# Antibody Fv variants against riboflavin synthase

The target was riboflavin synthase from Parachlamydiaceae: MFTGIVEELGSITAIDWKSEGARFHIQASKVLSDAKQGDSISVNGCCLTIVDHHAQGWCCDLVEETLNRTYFRTLQAGDHVNLERAIKYQDRLGGHLVQGHIDEIGQMTCKKPLKDGSWWVTIQAPPSLMRYIVHKGSIAIDGVSLTVAEIDHHHFSFAMIPHTAQATTFGIKGVGSLVNLEVDLMAKYIERLITPYQTDYSARTTS

The starting Fv, with VH and VL each numbered sequentially, was: VH: QVQLVQSGAEVKKPGSSVKVSCKASGGTFSSYNMHWVRQAPGQGLEWIGRISPYDGTTNYNQKFKGRATITADKSTSTAYMELSSLRSEDTAVYYCARFGGYYLGDFGYWGQGTLVTVSS VL: QIQLTQSPSSLSASVGDRVTITCSASSSSNALYWYQQKPGKAPKAWIYYGYFLESGVPSRFSGSGSGTDYTLTISSLQPEDFATYYCQQLYSGIRTFGGGTKVEIK

A model of the two together, with the target as the first chain:
């Protein structure tokens, strides 16, 4: 579990591609200060397990399922990544509850400055995901917890404060960039729990 | 804007080697993978391999392992592809293509192509 | 060994027709791209990750599919769309192109 508050901007130092899956080598320092083998770190919103680590770097294994839900197949050495350690008992929940399980890929279609120094950012998401995205709701984008300000048929937008641009890959990414999306867990549970009752209710009222 | 300019056309004999250059301008050369793709006359596209200028590592299509050598010179922002033991079926247009970042994928920017003709 | 089968290899169509091109892969990957190539020119990036249009690509183009099966659709063919279209998959660090689909005027 994560909060969607990025702690560190790391970088890919190497990628070992396998016949299935990959091993990523990631430069980091802050998120490794109390790291143990087997701990979870969010990498651009994706929960990955520490296989091995040193003072300045760590590696993790990615299975095909992870690669198929993210844009990670296109990453290369030198690319930056958003890093966050898994939450501890008593940690503050500064954003929202983020599992680190990516749902789908989105695309940044607008990034423009506002007069107060913030940025207006628009993401195109797959139709299957748009139904879970609500006005003033939370969403994790590359592991960053953000509040949805506007929703269109295929798009949603948010205001990004300057600190987020400086501390995350959002300062580097521009229009056309892909992002990993994780919708609020609450939306998925609500849909799962109410679907049988909607079907039963509709059948009873129509008959 | 990113531009990729390749060396001129070459005519080679079977069994010889060719080295094609690709000079990049208008961007950060060392930050992005450089790929080589070829296209035989009237045929489709075929990926040869790539180099990471970040760490100098290469990855090749199995078909070309042992014959293709991709290198880069950061000081001149130039990538090279050398193909040895040439055969007539290596007659093709050879393209360099640069990684376009997160939104343009592997082949976001393309060179103009270099025709290599292998004939006796 | 990664195989990428593109169908059809060529087609003839009239302006205004709906055109569908398919790409079938031996391995599952979400990193599937489409390129447009006109004679004598280098290919151009067209659709990436099976769905997202490159900047400047007309909205009559769309991409769909997942896993091993992807489709490029042109809803109403225009004169500038007559070209060869290639799919390309990224899997396990290997880039594989489909055989191409030549779209010709009828």
């Amino acid at each position: 579990m994560f909060t969607g508050i990025v702690e560190e901007l790391g970088s890919i130092t190497a990628i070992d591609w396998k016949s299935e899956g990959a091993r990523f080598h990631i430069q980091a320092s802050k998120v490794l200060s109390d790291a143990k083998q087997g701990d979870s770190i969010s990498v651009n919103g994706c929960c990955l397990t520490i296989v091995d680590h040193h003072a300045q770097g760590w590696c993790c294994d990615l299975v095909e399922e992870t690669l198929n839900r993210t844009y990670f197949r296109t990453l290369q050495a030198g690319d930056h990544v958003n890093l966050e350690r898994a939450i501890k008992y008593q940690d503050r929940l500064g954003g929202h509850l983020v599992q680190g399980h990516i749902d789908e890929i989105g695309q940044m279609t607008c990034k423009k400055p506002l007069k107060d120094g913030s940025w207006w950012v628009t993401i195109q998401a797959p139709p299957s995901l748009m139904r879970y995205i609500v006005h003033k709701g939370s969403i994790a984008i590359d592991g960053v917890s953000l509040t949805v300000a506007e929703i269109d048929h295929h798009h949603f937008s948010f205001a990004m404060i300057p600190h987020t641009a400086q501390a995350t890959t959002f300062g580097i990414k521009g229009v056309g960039s892909l992002v990993n999306l994780e919708v609020d867990l609450m939306a998925k549970y609500i849909e799962r729990l109410i679907t049988p009752y909607q079907t039963d209710y509709s059948a009873r009222t129509t008959s | 804007q990113v531009q990729l300019v390749q060396s001129g056309a070459e005519v080679k004999k079977p069994g010889s080697s060719v080295k094609v250059s690709c000079k990049a301008s208008g961007g950060t050369f060392s930050s992005y993978n450089m790929h080589w793709v070829r296209q035989a006359p009237g045929q489709g596209l075929e990926w040869i391999g790539r180099i990471s200028p970040y760490d100098g590592t290469t990855n090749y299509n199995q078909k070309f392992k042992g014959r293709a050598t991709i290198t880069a010179d950061k000081s001149t922002s130039t990538a090279y592809m050398e193909l040895s033991s040439l055969r007539s079926e290596d007659t093709a247009v050879y393209y360099c293509a640069r990684f376009g970042g997160y939104y343009l994928g592997d082949f976001g920017y393309w060179g103009q192509g270099t025709l290599v003709t292998v004939s006796s | 060994q990664i195989q990428l089968t593109q169908s059809p290899s060529s087609l003839s169509a009239s302006v205004g027709d709906r055109v569908t091109i398919t790409c079938s892969a031996s391995s599952s990957s979400n990193a599937l791209y489409w390129y447009q190539q006109k004679p004598g020119k280098a290919p151009k990036a067209w659709i990436y990750y099976g769905y997202f249009l490159e900047s400047g690509v007309p909205s009559r183009f769309s991409g769909s599919g997942s896993g091993t099966d992807y489709t490029l659709t042109i809803s109403s063919l225009q004169p500038e769309d007559f070209a060869t279209y290639y799919c390309q998959q990224l899997y396990s660090g290997i880039r594989t192109f489909g055989g191409g689909t030549k779209v010709e005027i009828k």

All structures and outcomes here were computed rather than measured, so every effect on binding is a prediction.

## CDR-L2 and CDR-L1 around target Y71 and R73

The first candidate, VL Y49W, scored far below the starting sequence. This CDR-L2 tyrosine had rested against target Y71, T74, I105 and L178 while hydrogen-bonding to the Y71 backbone. With tryptophan, the complex could not be modeled reliably. The larger ring, which lacks the hydroxyl, probably could not reproduce that fit.

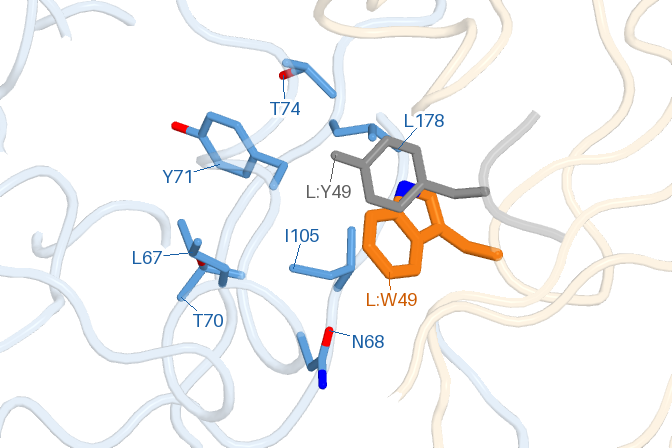
VL Y49W near target Y71, T74, I105 and L178, with the old side chain gray, the new one orange and target residues blue. The close-ups each come from a single predicted structure, whose polar contacts are dashed; the discussion ignores those that don't recur across predictions.

VL S29D, in CDR-L1, also fell far below the parent sequence. The serine had lain against target R73 and hydrogen-bonded to it. Aspartate might have been expected to form a salt bridge there, but no dependable binding mode emerged, so the contacts leave the loss unexplained.

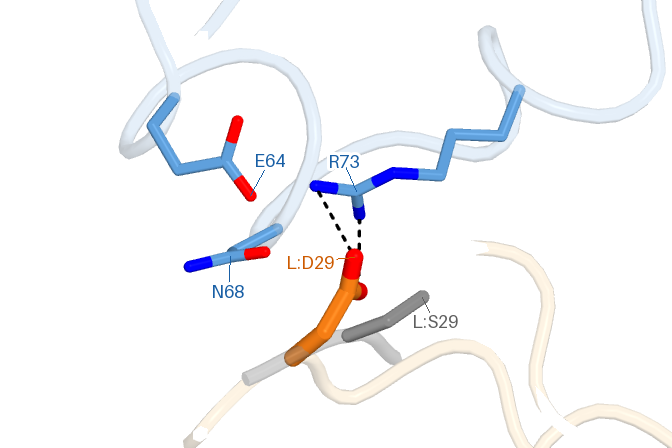
VL S29D beside target E64, N68 and R73.

A candidate combining VH N33L with VL S29W scored far below the parent sequence. It removed two polar side chains, the CDR-H1 asparagine bonded to target Q76 and the serine bonded to target R73, and its placement on the target was uncertain. Either substitution, or both, could have been responsible.

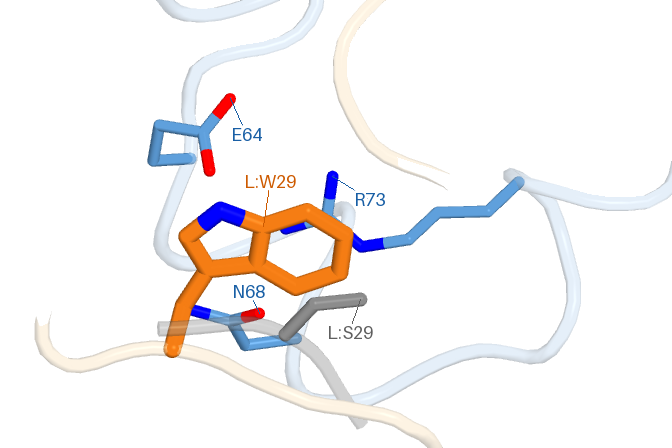
VL S29W, with the variant overlaid on the parent's pose, near target E64, N68 and R73.

## CDR-H3 at target G176 and S177

With VH Y103L, the Fv scored far below the parent sequence. The tyrosine had covered target G176 and S177, whereas leucine reached only G176. Elsewhere, VH N33 lost its backbone hydrogen bond to target Q76, VH F99 lost target T74, and VH Y102 lost target D79. The spread of these losses suggests that the ring helped position the surrounding VH loops.

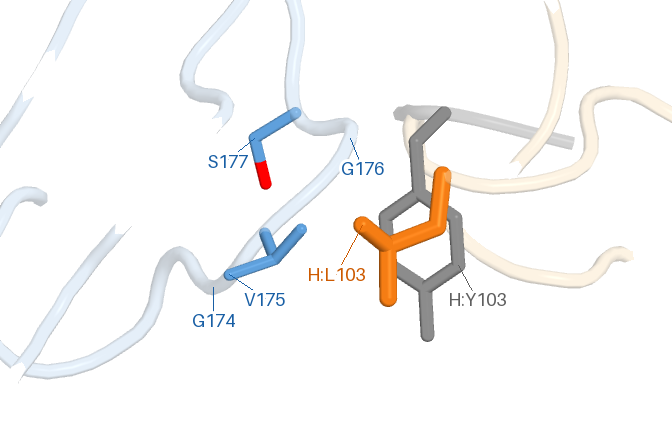
VH Y103L alongside target G174, V175, G176 and S177.

## CDR-L1 against the target backbone

VL N30H came out far below the parent sequence. The asparagine had hydrogen-bonded to the backbone of target L67, N68 and T70, and also to target R73. The histidine variant gave no trustworthy complex. Backbone partners have little freedom to adjust, so an imidazole probably could not stand in for the compact amide.

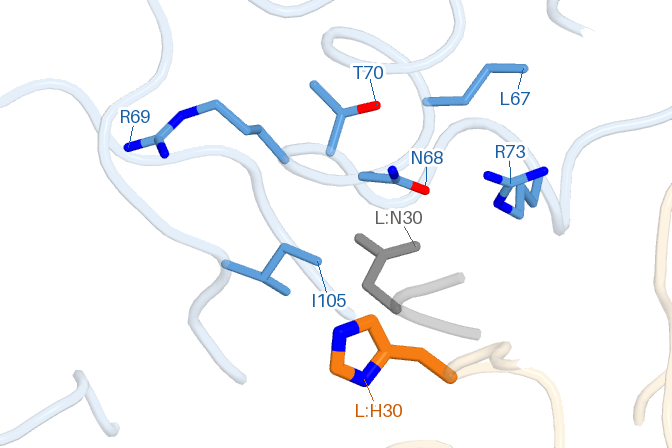
VL N30H among target L67, N68, T70 and R73.

Tryptophan at the same site, VL N30W, likewise scored far below the parent sequence. Again the Fv could not be placed with confidence. Both results fit a site that needs asparagine's size and hydrogen-bonding geometry.

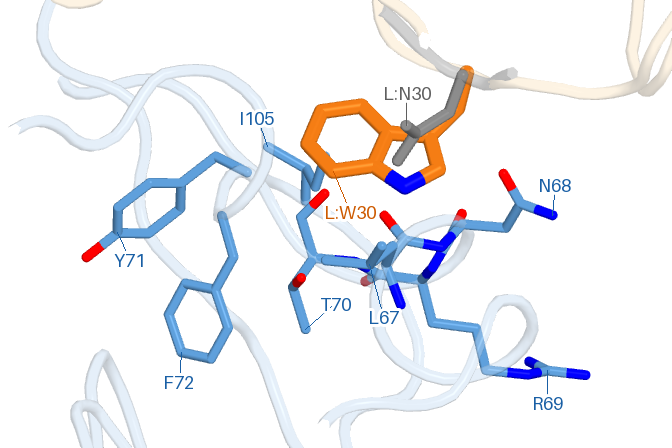
VL N30W, superimposed on the parent's pose, with target residues L67 through F72 and I105.

## CDR-H1 and CDR-L3 around target T74

VH N33R scored below the parent sequence. Asparagine had bonded to target Q76 through both backbone and side chain. Arginine kept a hydrogen bond to Q76, leaned against it and reached the target T74 backbone, but VH F99 lost its packing on both residues. The long side chain seems to have gained its contacts at a neighbor's expense.

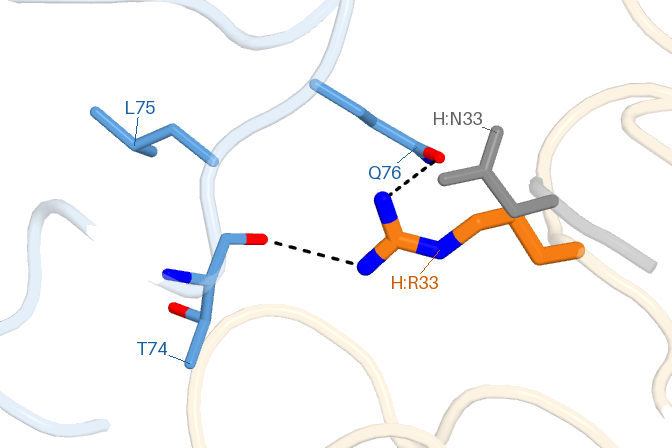
VH N33R next to target T74, L75 and Q76.

The substitution VL L90Y put the candidate far below the parent sequence. This CDR-L3 leucine had nestled against target R73 and T74, and no convincing arrangement was found with tyrosine. The space may be too tight for a longer, rigid side chain.

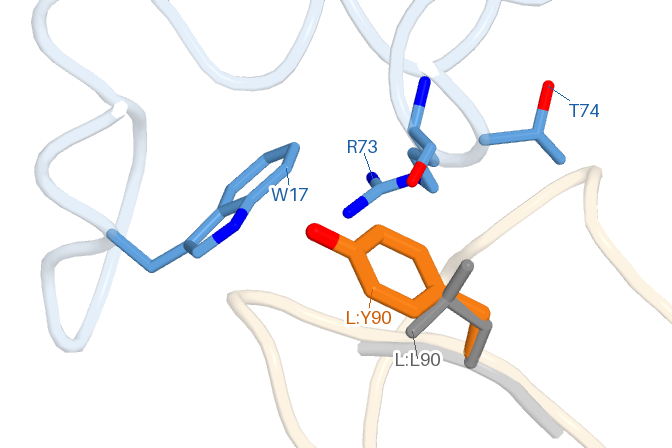
VL L90Y, laid over the parent's pose, near target W17, R73 and T74.

## The CDR1 loops beside target N68 and Q76

VL S28N scored above the parent sequence and replaced it. Serine had only grazed target E64, N68 and R73. Asparagine hydrogen-bonded to N68 and, through its backbone, to R73, so the extra polar reach plausibly helped. Nearby, VL Y91 gained packing on target R73 while VL N30 lost its bond to it. In CDR-H3, VH Y103 traded target G176 for Y71, and VH L104 took over G176.

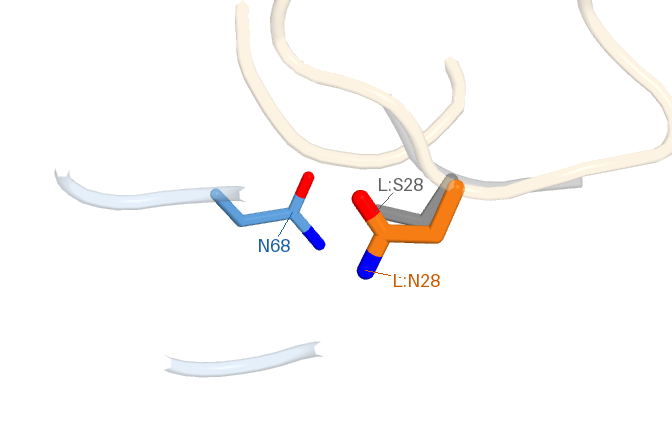
VL S28N with target N68.

On that background, VH Y32K scored above the parent sequence and was carried forward too. Both tyrosine and lysine merely brushed target Q76, so direct contacts do not explain the gain. VH Y103 acquired a backbone hydrogen bond to target T74, VL Y48 bonded to the target G176 backbone, and VH L104 moved from target G176 to S177. Packing was lost between VL Y51 and target P127, and between VL L90 and target T74. The benefit may have come from how the loops settled.

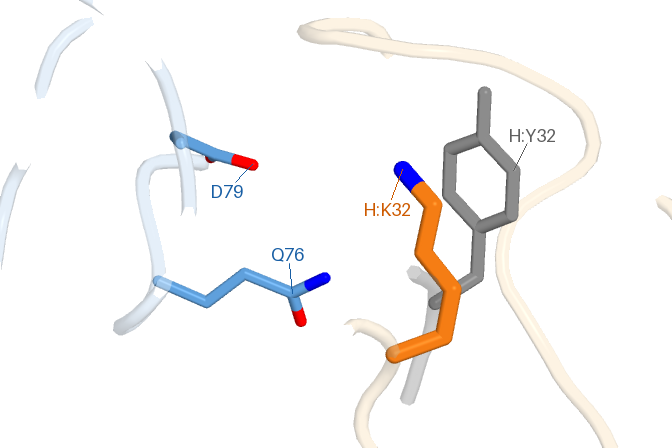
VH Y32K near target Q76 and D79.

The reversion VL N28S scored about level with the parent sequence, which kept its asparagine. Serine gave up the hydrogen bond to target N68, and VL N30 lost its backbone bond to the same residue. With VH K32 present, those bonds apparently mattered less than the earlier gain had suggested.

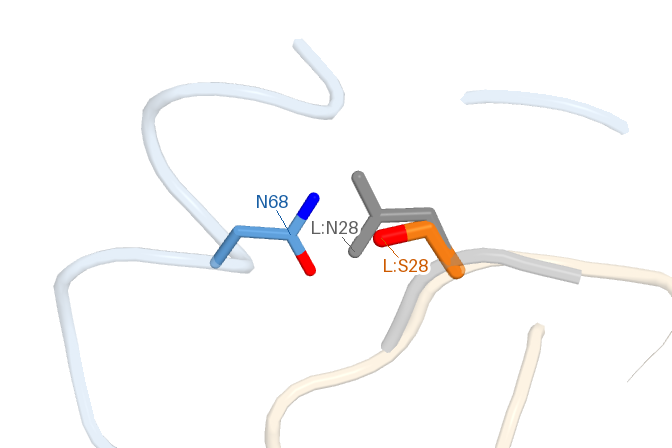
VL N28S with target N68.

## CDR-H3 along the target strand at G176 to L178

Together, VH L104T and VH F107L scored above the parent sequence, and both were kept. VH L104 had touched target S177, whereas threonine sat against G176. Neither side chain at VH 107 made lasting contact with the target.

VH Y102 gained a backbone hydrogen bond to target S177, VH Y103 paired backbone to backbone with target L178, and VL Y51 regained target P127. In exchange, VH Y103 lost its bond to target T74, and VL Y48 lost its bonds to target Q107 and G176. Threonine favors extended backbone conformations and may have encouraged pairing with the strand, but neither substitution was tested alone.

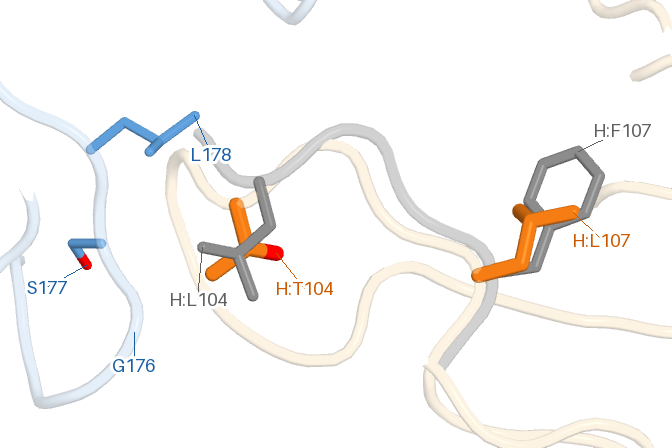
VH L104T and VH F107L with target G176, S177 and L178.

## The rim near target W17, A77 and Q76

VL G93A scored much the same as the parent sequence and was not adopted. The CDR-L3 glycine had hardly reached target W17, while alanine set its methyl group against it, and VL Y91 gained a hydrogen bond to target E64. These additions were perhaps too peripheral to matter.

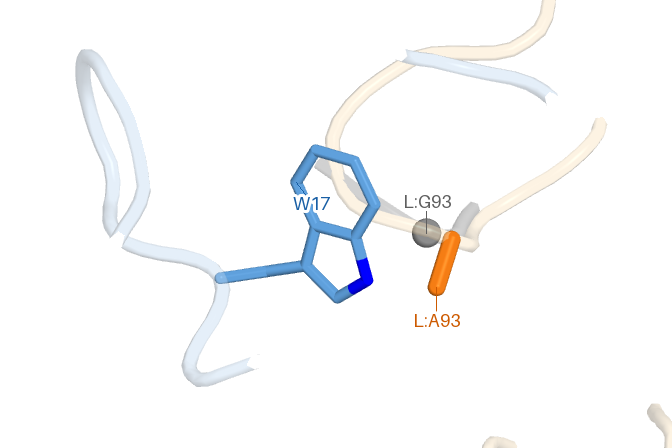
VL G93A beside target W17.

VH D55V, in CDR-H2, landed neither clearly above nor below the parent sequence, so aspartate stayed. It had skimmed target T13 and A77, and valine packed against A77. The bond from VL Y91 to target E64 appeared again. A small hydrophobic contact at this edge brought no evident gain in predicted binding.

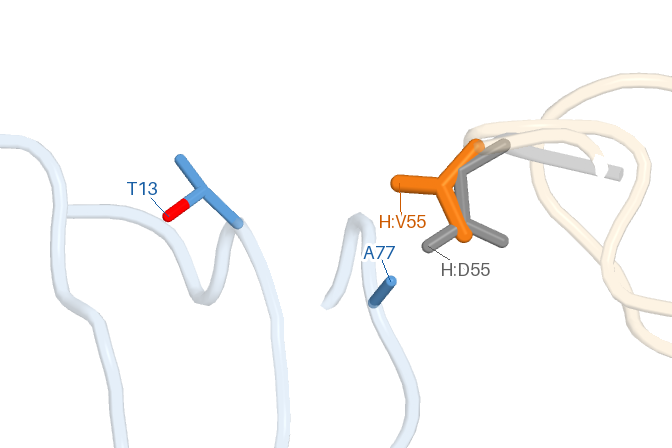
VH D55V near target T13 and A77.

VH K32P scored roughly even with the parent sequence, and lysine was retained. Proline, like lysine, made only glancing contact with target Q76. VH N33 lost its backbone bond to Q76, while VL Y91 bonded to target E64. Since proline served about as well, positive charge is unlikely to explain lysine's advantage over tyrosine, and removing the aromatic ring may have mattered more.

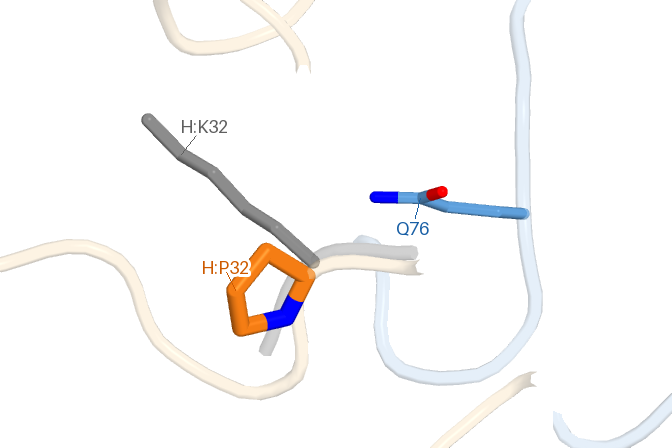
VH K32P beside target Q76.

## The whole interface

The best design carried VL S28N with VH Y32K, L104T and F107L. It scored far above the starting sequence, and its interface was predicted with confidence.

Its sequence was: VH: QVQLVQSGAEVKKPGSSVKVSCKASGGTFSSKNMHWVRQAPGQGLEWIGRISPYDGTTNYNQKFKGRATITADKSTSTAYMELSSLRSEDTAVYYCARFGGYYTGDLGYWGQGTLVTVSS VL: QIQLTQSPSSLSASVGDRVTITCSASSNSNALYWYQQKPGKAPKAWIYYGYFLESGVPSRFSGSGSGTDYTLTISSLQPEDFATYYCQQLYSGIRTFGGGTKVEIK

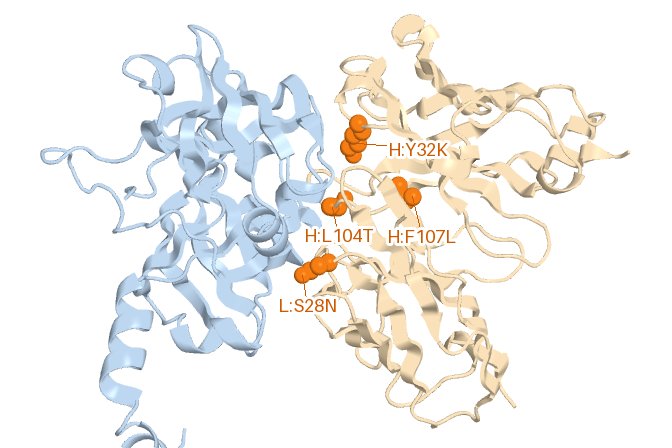
The final complex, with the target pale blue, the binder pale orange and side chains that differ from the start as orange spheres.

Relative to the start, CDR-H3 had changed register. VH Y103 occupied the site first held by VH Y102, against target Y71, L75, D79 and K173, with a hydrogen bond to the target H80 backbone. VH Y102 lay instead on target I172.

In VL, the predictions favor small polar side chains facing target L67 to R73: asparagine at 30, serine at 29 and, less decisively, asparagine at 28. They also favor leucine at VL 90 and tyrosine at VL 49, which shared the hydrophobic patch at target I105 and L178 with the untested VL F52. In VH, they favor asparagine at 33 for target Q76, tyrosine at 103, lysine or proline over tyrosine at 32, and the T104 and L107 pair, with CDR-H3 bonded along the target strand.

They argue against bulkier residues at VL 30, 49 and 90, aspartate at VL 29, arginine at VH 33 and leucine at VH 103, and they give little reward for extra hydrophobic contact at the rim.